# A nanobody against a GNAT-family acetyltransferase from Listeria grayi

Target sequence: MEFREAANKIYVVNDSGETIGTASLSFPKPDIFTIDSVVVVEAARGRGLAAKLVELSVIRAIREEKKIVPVCSYAVAQFEKRTDYQLVEAAHL

Starting nanobody (VHH): QVQLQESGGGLVQAGGSLRLSCAASGNIVSTKHYGWYRQAPGKEREFVAAILSSGITAYADSVKGRFTISRDNAKNTVYLQMNSLKPEDTAVYYCASLMRGYWGQGTQVTVSS

A model of the two together, with the target as the first chain:
């Protein structure tokens, strides 16, 4: 498995290069992005991939000196339970 | 109040290594996340590396694979191991408490060609 970044997403591919999980991002302002969805294919669920995709989004925000507004319910829940993610959480757009 | 004190800067030849230290003191209980920033003359301060209380690390693309951030919680000290140094790494390096806004005074790193 390999995690990759693109302009508007962070995603994970299996050994065959097929995408099995994606965190979709939007950049409404220069210093803020949103996590709009986190989706993992059914066959790949239960391996912690969704949580890792949110973690990688946090790492990206730190690296790019941006803040995150979590939008989708999974991302909201991750930011509620992980106090270290408060470093990059924005209250609103 | 939190005080951050950097040390370990100096003059080094390209390809060399330095280890910076940042000692934190004062009311540090709520200061959980640390970072390194740098500023070259005439340029804006830029992010170098961060370490969160959870152990998560982040790096600027320009230093990935060459620099390593670490921490020693028993000593309240954060380190930046800088390997394969380039003249472009010449800057004043600042330690910062993330979220809390405390900054050290900076330590000069000069990489000669």
């Amino acid at each position: 498995m390999e995690f990759r970044e693109a302009a508007n997403k962070i995603y994970v591919v299996n050994d065959s290069g097929e995408t099995i999980g994606t965190a979709s991002l939007s950049f409404p302002k220069p210093d803020i992005f949103t996590i709009d969805s986190v989706v993992v294919v059914e066959a790949a669920r239960g391996r912690g991939l969704a949580a890792k995709l949110v973690e990688l989004s946090v790492i990206r925000a730190i690296r790019e000196e941006k803040k995150i507004v979590p939008v989708c319910s999974y991302a909201v829940a991750q930011f509620e339970k992980r106090t270290d993610y408060q470093l990059v959480e924005a209250a609103h757009l | 109040q939190v005080q951050l004190q950097e040390s370990g800067g100096g003059l080094v030849q390209a390809g060399g290594s330095l280890r910076l230290s940042c000692a934190a003191s004062g009311n540090i209980v709520s200061t959980k996340h640390y970072g390194w920033y740098r500023q070259a003359p005439g340029k804006e301060r830029e992010f170098v590396a961060a370490i969160l209380s959870s152990g998560i690390t982040a790096y600027a693309d320009s230093v990935k694979g060459r620099f390593t951030i670490s921490r020693d919680n028993a000593k309240n000290t954060v380190y930046l191991q800088m390997n394969s140094l380039k003249p472009e790494d010449t800057a004043v390096y600042y330690c910062a408490s993330l979220m809390r806004g405390y900054w050290g005074q900076g330590t000069q790193v000069t990489v000669s060609s």

The site on the target combines a helical stretch, carrying Glu55, Ile59, Ile62 and Arg63 and followed by loop residue Glu65, with a second patch running from Arg82 to Val88. The nanobody approaches it with all three CDRs and framework residue Phe47. Numbering is sequential along each chain and follows no antibody scheme. Every structure and effect on binding described here is computed, not measured.

## The CDR2 and CDR3 contacts

The binder bearing I56V is predicted to stick to the target far worse than the starting design. In CDR2, Ile56 packs against the target's Glu55 and Ile59, whereas the valine variant cannot be placed reliably. Valine is only one carbon smaller, so the starting interface may have little packing to spare.

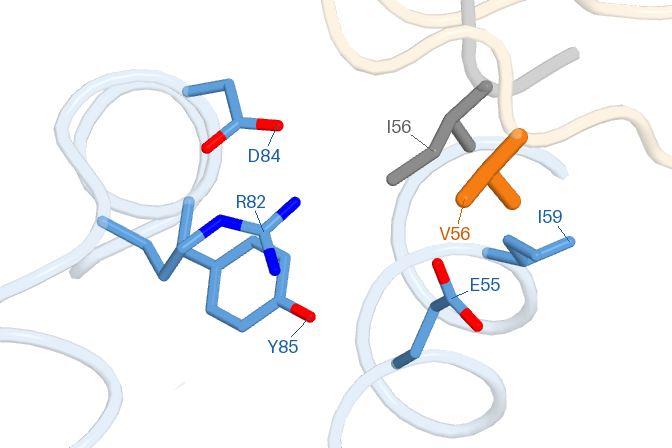
I56V beside target Glu55, Ile59 and Asp84, with the old side chain gray, the new one orange and target residues blue. Each close-up shows one of several predicted models, with close polar atoms joined by dashes; only those that persist from model to model count as bonds in the text.

In the M99L variant, predicted recognition of the target improves, making it the running best. Met99 in CDR3 lies against the target's Gln86 and Leu87, while leucine keeps only Leu87. A compact, less flexible side chain may suit that hydrophobic partner. The binder's Lys64 also no longer sits near the target's Arg63, which could relieve repulsion.

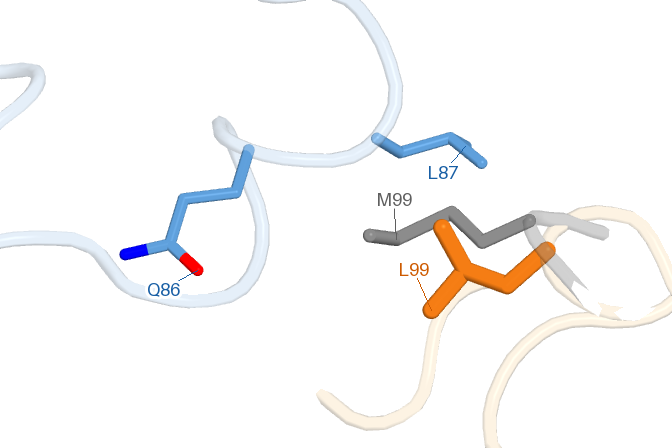
M99L with target Gln86 and Leu87.

Together, S53G, S54N and T57S make for a far worse predicted binder, with no dependable pose. Before the change, Ser54 hydrogen-bonds to the target's Asp84, while Ser53 and Thr57 only graze its Asp84 and Ile59, respectively. Disturbing that hydrogen bond is a plausible cost, though the three CDR2 substitutions cannot be separated.

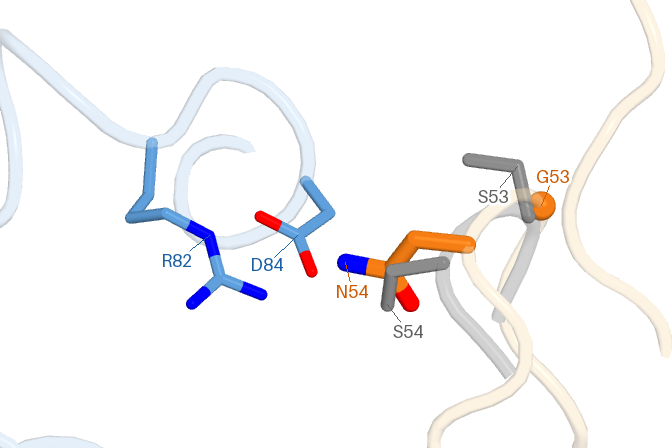
S54N and S53G overlaid on the earlier pose, near target Arg82 and Asp84.

The variant with L52F and G101R is expected to bind much less tightly than the running best, and its position on the target is uncertain. Leu52 rests on the target's Ile62, where an aromatic ring may fit poorly. Gly101 has no steady contact to lose, but neither substitution is tested alone here.

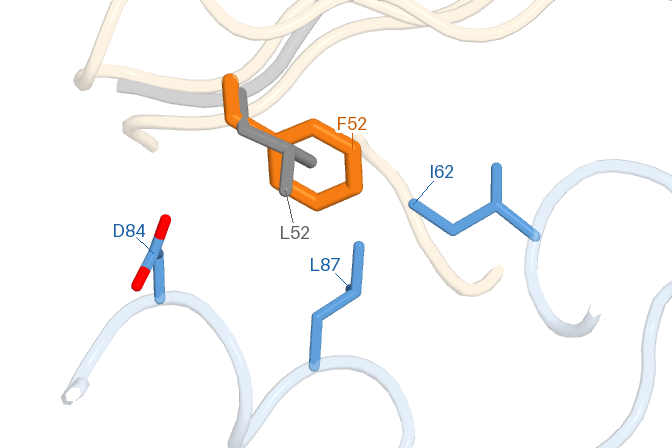
L52F superimposed on the earlier pose, with target Ile62, Asp84 and Leu87.

With A58V, the binder is modelled as sticking far worse than the running best. Ala58 touches the target's Ile62; valine reaches Ile59 and Arg63 as well, but the pose shifts. In this background, the extra bulk may be accommodated at the expense of the fit elsewhere.

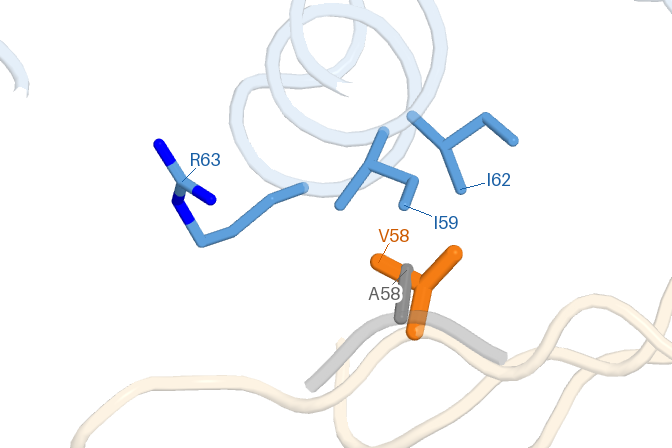
A58V against target Ile59, Ile62 and Arg63.

## CDR1 and the surface around target Leu87

Combining T31I and G101R improves predicted recognition, and the pair joins M99L in the running best. Neither position contacts the target steadily, before or after. Elsewhere, the binder's Asp61 gains a salt bridge to the target's Arg63. Any benefit is presumably indirect, and the contacts do not reveal which substitution is responsible.

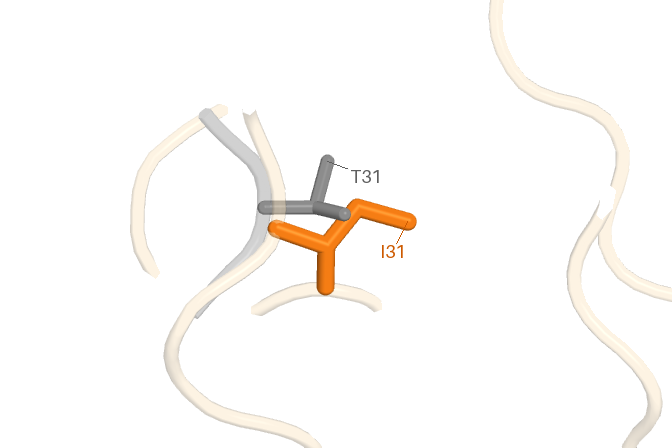
T31I, with no target residue close enough to be drawn.

H33I makes for a much worse predicted binder than the running best. His33 in CDR1 packs against the target's Asp84 and Leu87, and with isoleucine no convincing complex emerges. Isoleucine branches right beside the backbone, a shape that may be awkward in the space the flat ring occupies.

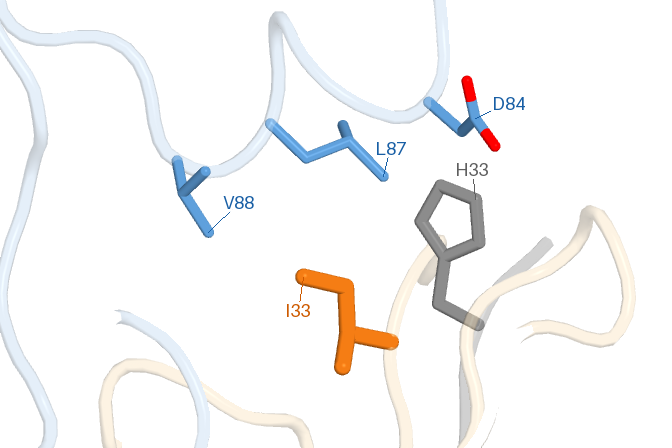
H33I near target Asp84, Leu87 and Val88.

The L98N variant is computed to bind less tightly than the running best. Asparagine still lies against the target's Leu87, though it offers less hydrophobic surface than leucine. The binder's Leu52, Ser54 and Arg100 gain contacts with the target's Asp84, Arg82 and Glu65, respectively. These apparently do not make up for the accompanying losses: binder His33 leaves target Asp84, and the salt bridge to target Arg63 disappears.

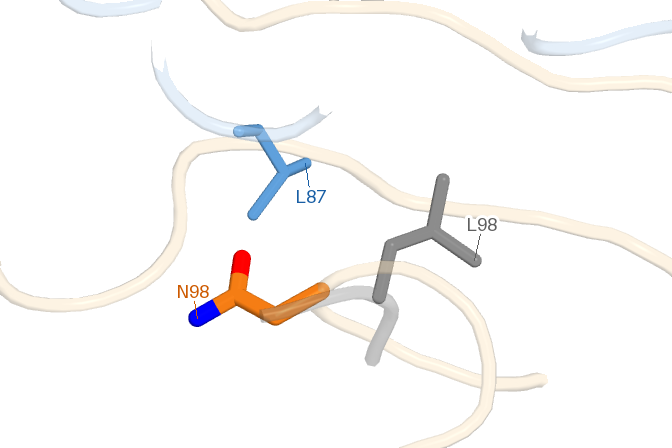
L98N beside target Leu87.

The binder bearing both I56V and L98N is also predicted to stick worse than the running best. Here Val56 holds on to the target's Glu55 and Ile59, so valine can occupy this site in some backgrounds. Asn98 stays on target Leu87, which binder Lys32 now also reaches, and both Lys32 and Leu52 meet target Asp84. Again, His33 loses that aspartate and Asp61 loses its salt bridge.

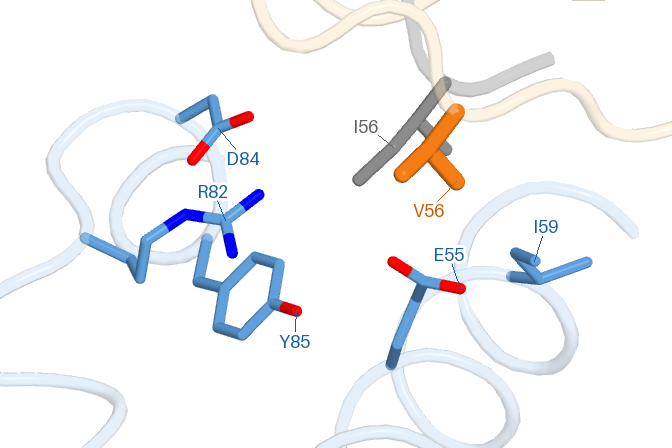
I56V with target Glu55, Ile59 and Asp84.

## CDR2 between target Ile62 and Asp84

With L52S, S54F and L98I, modelled recognition is far poorer than in the running best, and the binder finds no settled position. Serine removes most of the side chain that covers the target's Ile62, phenylalanine lacks the hydroxyl that bonds to its Asp84, and isoleucine reshapes the contact with its Leu87. Any of these could contribute.

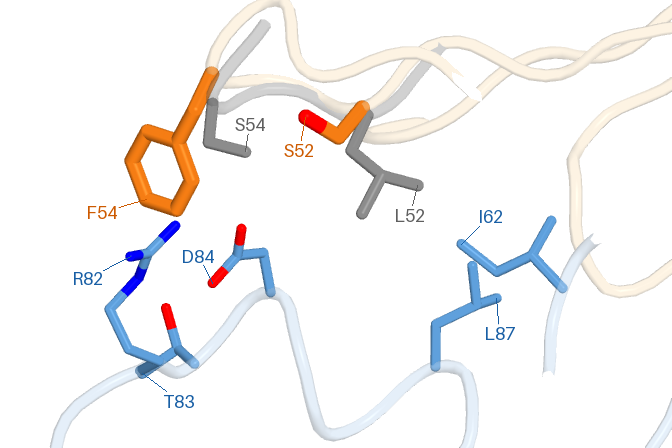
S54F and L52S laid onto the earlier pose, near target Ile62, Asp84 and Leu87.

S54G, I56E and L99M together make for a far worse predicted binder, again without a reliable pose. Glycine gives up the side-chain hydrogen bond to the target's Asp84, and methionine reverses the earlier gain at its Leu87. Glutamate brings a negative charge to a position facing target Glu55 and Ile59, which is likely to suit neither.

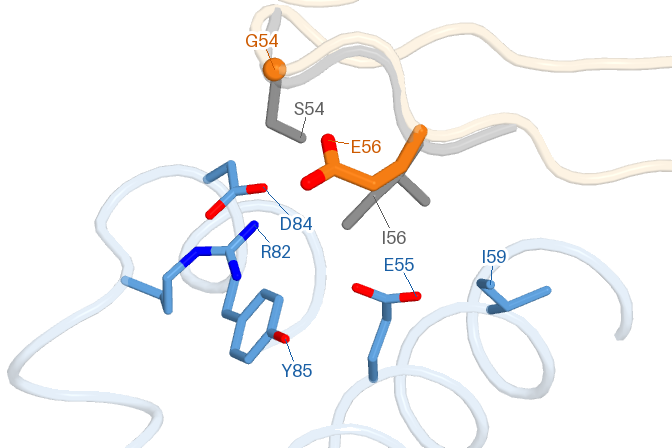
I56E and S54G overlaid on the earlier pose, with target Glu55, Ile59 and Asp84.

The L52H variant is expected to bind far less tightly than the running best and cannot be placed with confidence. This time position 52 changes alone. Together with the phenylalanine and serine variants, it suggests that the target's Ile62 prefers an aliphatic partner of about leucine's size.

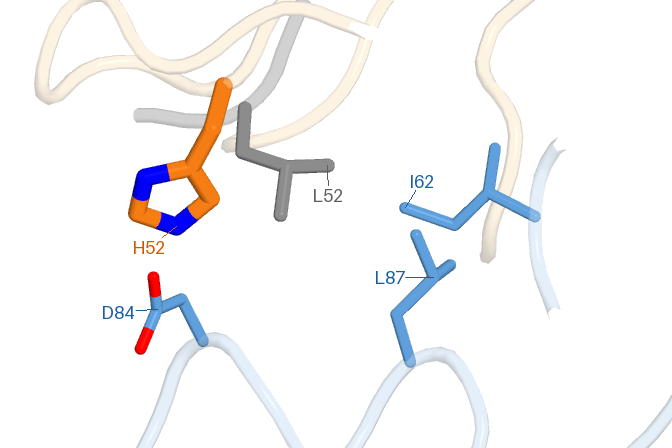
L52H superimposed on the earlier pose, near target Ile62, Asp84 and Leu87.

## The target's Ile62, Glu65 and Leu87

The binder bearing A50G and L99I sticks worse than the running best in the prediction. Glycine loses Ala50's faint touch on the target's Ile62, while Ile99 still packs against its Leu87. Binder Arg100 even gains a salt bridge to target Glu65. The contacts explain little here; added backbone flexibility or the different branching could be responsible.

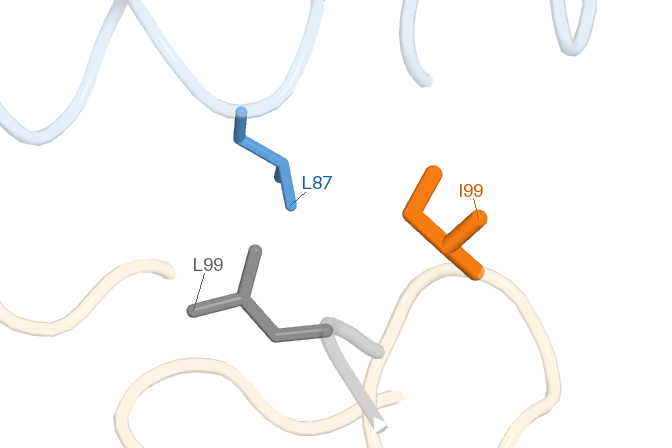
L99I beside target Leu87, with the old binder laid onto the new pose.

In the variant with H33L, A58V and L98N, predicted recognition improves, and all three substitutions enter the running best. Leu33 trades histidine's contact with the target's Asp84 for Ile62 while keeping Leu87, so it spans two hydrophobic residues. Val58 meets target Ile59, Ile62 and Arg63, and Asn98 remains on Leu87. The binder's Lys32 now packs on target Asp84 and Leu87, and its Leu52 on Asp84, although Asp61 loses its salt bridge.

A58V and L98N each fared worse alone, so their effects seem to depend on their surroundings. Leu33 may complete a fit that accommodates them, but it is never tested by itself.

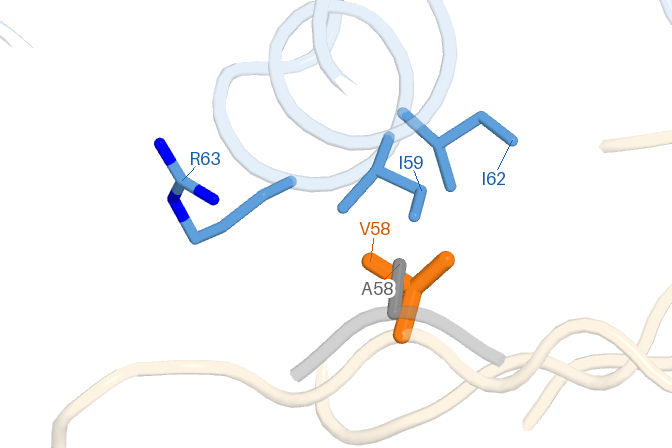
A58V with target Ile59, Ile62 and Arg63.

R100A makes for a worse predicted binder. In the running best, Arg100 forms a salt bridge with the target's Glu65, which alanine can neither reach nor complement in charge. Binder Leu99 picks up target Val88, but that seems insufficient compensation.

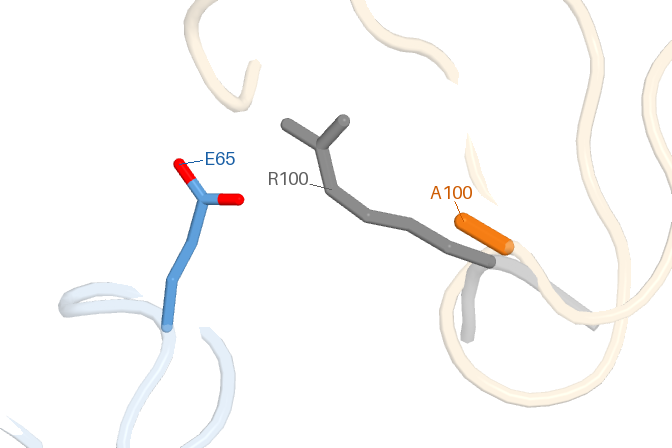
R100A near target Glu65.

The variant with L33S and L99T is computed to bind less tightly than the running best. Both leucines pack on the target's Leu87, and their small polar replacements merely brush it. Position 33 also loses target Ile62, and binder Lys32 leaves target Asp84. Reduced hydrophobic burial is the likely cost.

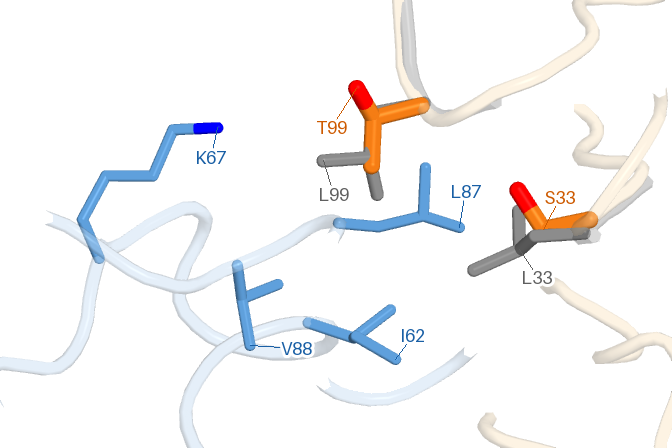
L99T and L33S with target Ile62, Leu87 and Val88.

The binder bearing L33Y, S54Q and V58F is predicted to stick far worse than the running best, and no trustworthy pose results. All three side chains grow. The rings may crowd the target's Ile62, which both Leu33 and Val58 touch, while glutamine may be too long to reproduce Ser54's hydrogen bonds, now made to target Arg82 and Asp84.

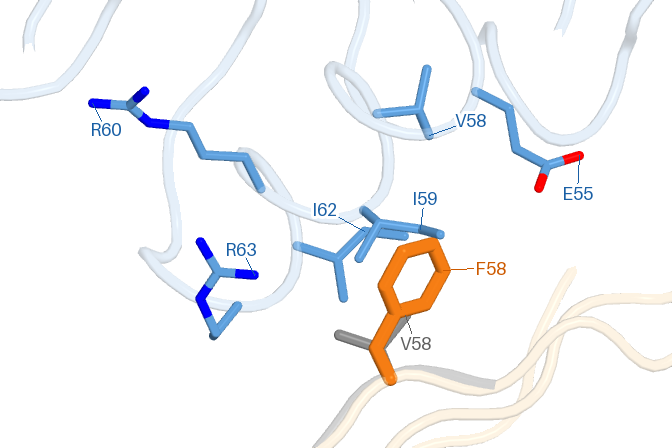
V58F laid onto the earlier pose, near target Ile59, Ile62 and Arg63.

With L52Y and L99V, modelled recognition is far poorer than in the running best, and the binding position is unresolved. Tyrosine puts another ring where Leu52 meets the target's Ile62 and Asp84, and valine shortens the side chain resting on its Leu87. The result fits the earlier pattern at position 52, though both substitutions may matter.

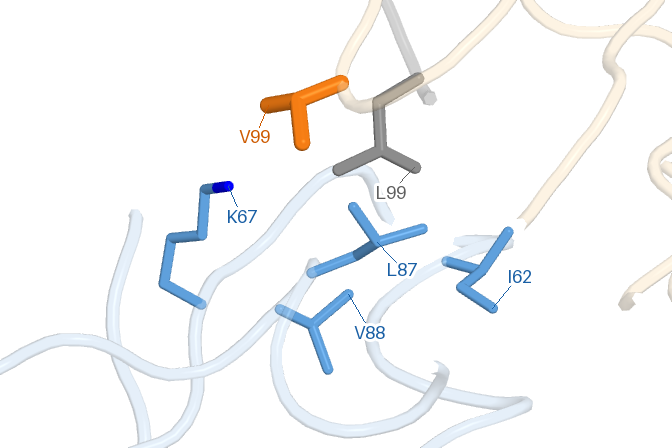
L99V overlaid on the earlier pose, with target Ile62, Leu87 and Val88.

## The whole interface

The best design overall carries T31I, H33L, A58V, L98N, M99L and G101R. It is predicted to bind far better than the starting nanobody, with a confidently modelled interface.

Final sequence: QVQLQESGGGLVQAGGSLRLSCAASGNIVSIKLYGWYRQAPGKEREFVAAILSSGITVYADSVKGRFTISRDNAKNTVYLQMNSLKPEDTAVYYCASNLRRYWGQGTQVTVSS

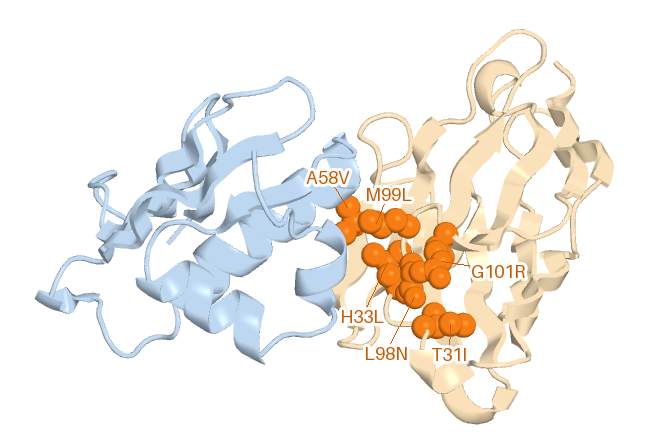
The final complex, with the target pale blue, the binder pale orange and side chains that differ from the start shown as orange spheres.

The predictions favor closely fitted, mostly aliphatic side chains over the target's Ile59, Ile62 and Leu87. The binder's Leu33, Leu52 and Val58 gather around Ile62, together with framework Phe47, while its Ile56 covers Ile59. Target Leu87 is met by binder Lys32, Leu33, Asn98 and Leu99. Val58 and Asn98 are favored only in combination with each other and Leu33.

Around this core, the models favor a small hydrogen-bonding residue, binder Ser54, facing the target's Arg82 and Asp84, and a positive charge, binder Arg100, facing its Glu65. The salt bridge to target Arg63 appears dispensable.

The predictions argue against a ring at binder position 52, isoleucine at 33, and shortening Ile56 or Arg100. On the weaker evidence of combined substitutions, they also disfavor replacing Ser54, an acid at 56, large aromatics at 33 and 58, and small polar residues in place of the leucines that cover the target's Leu87.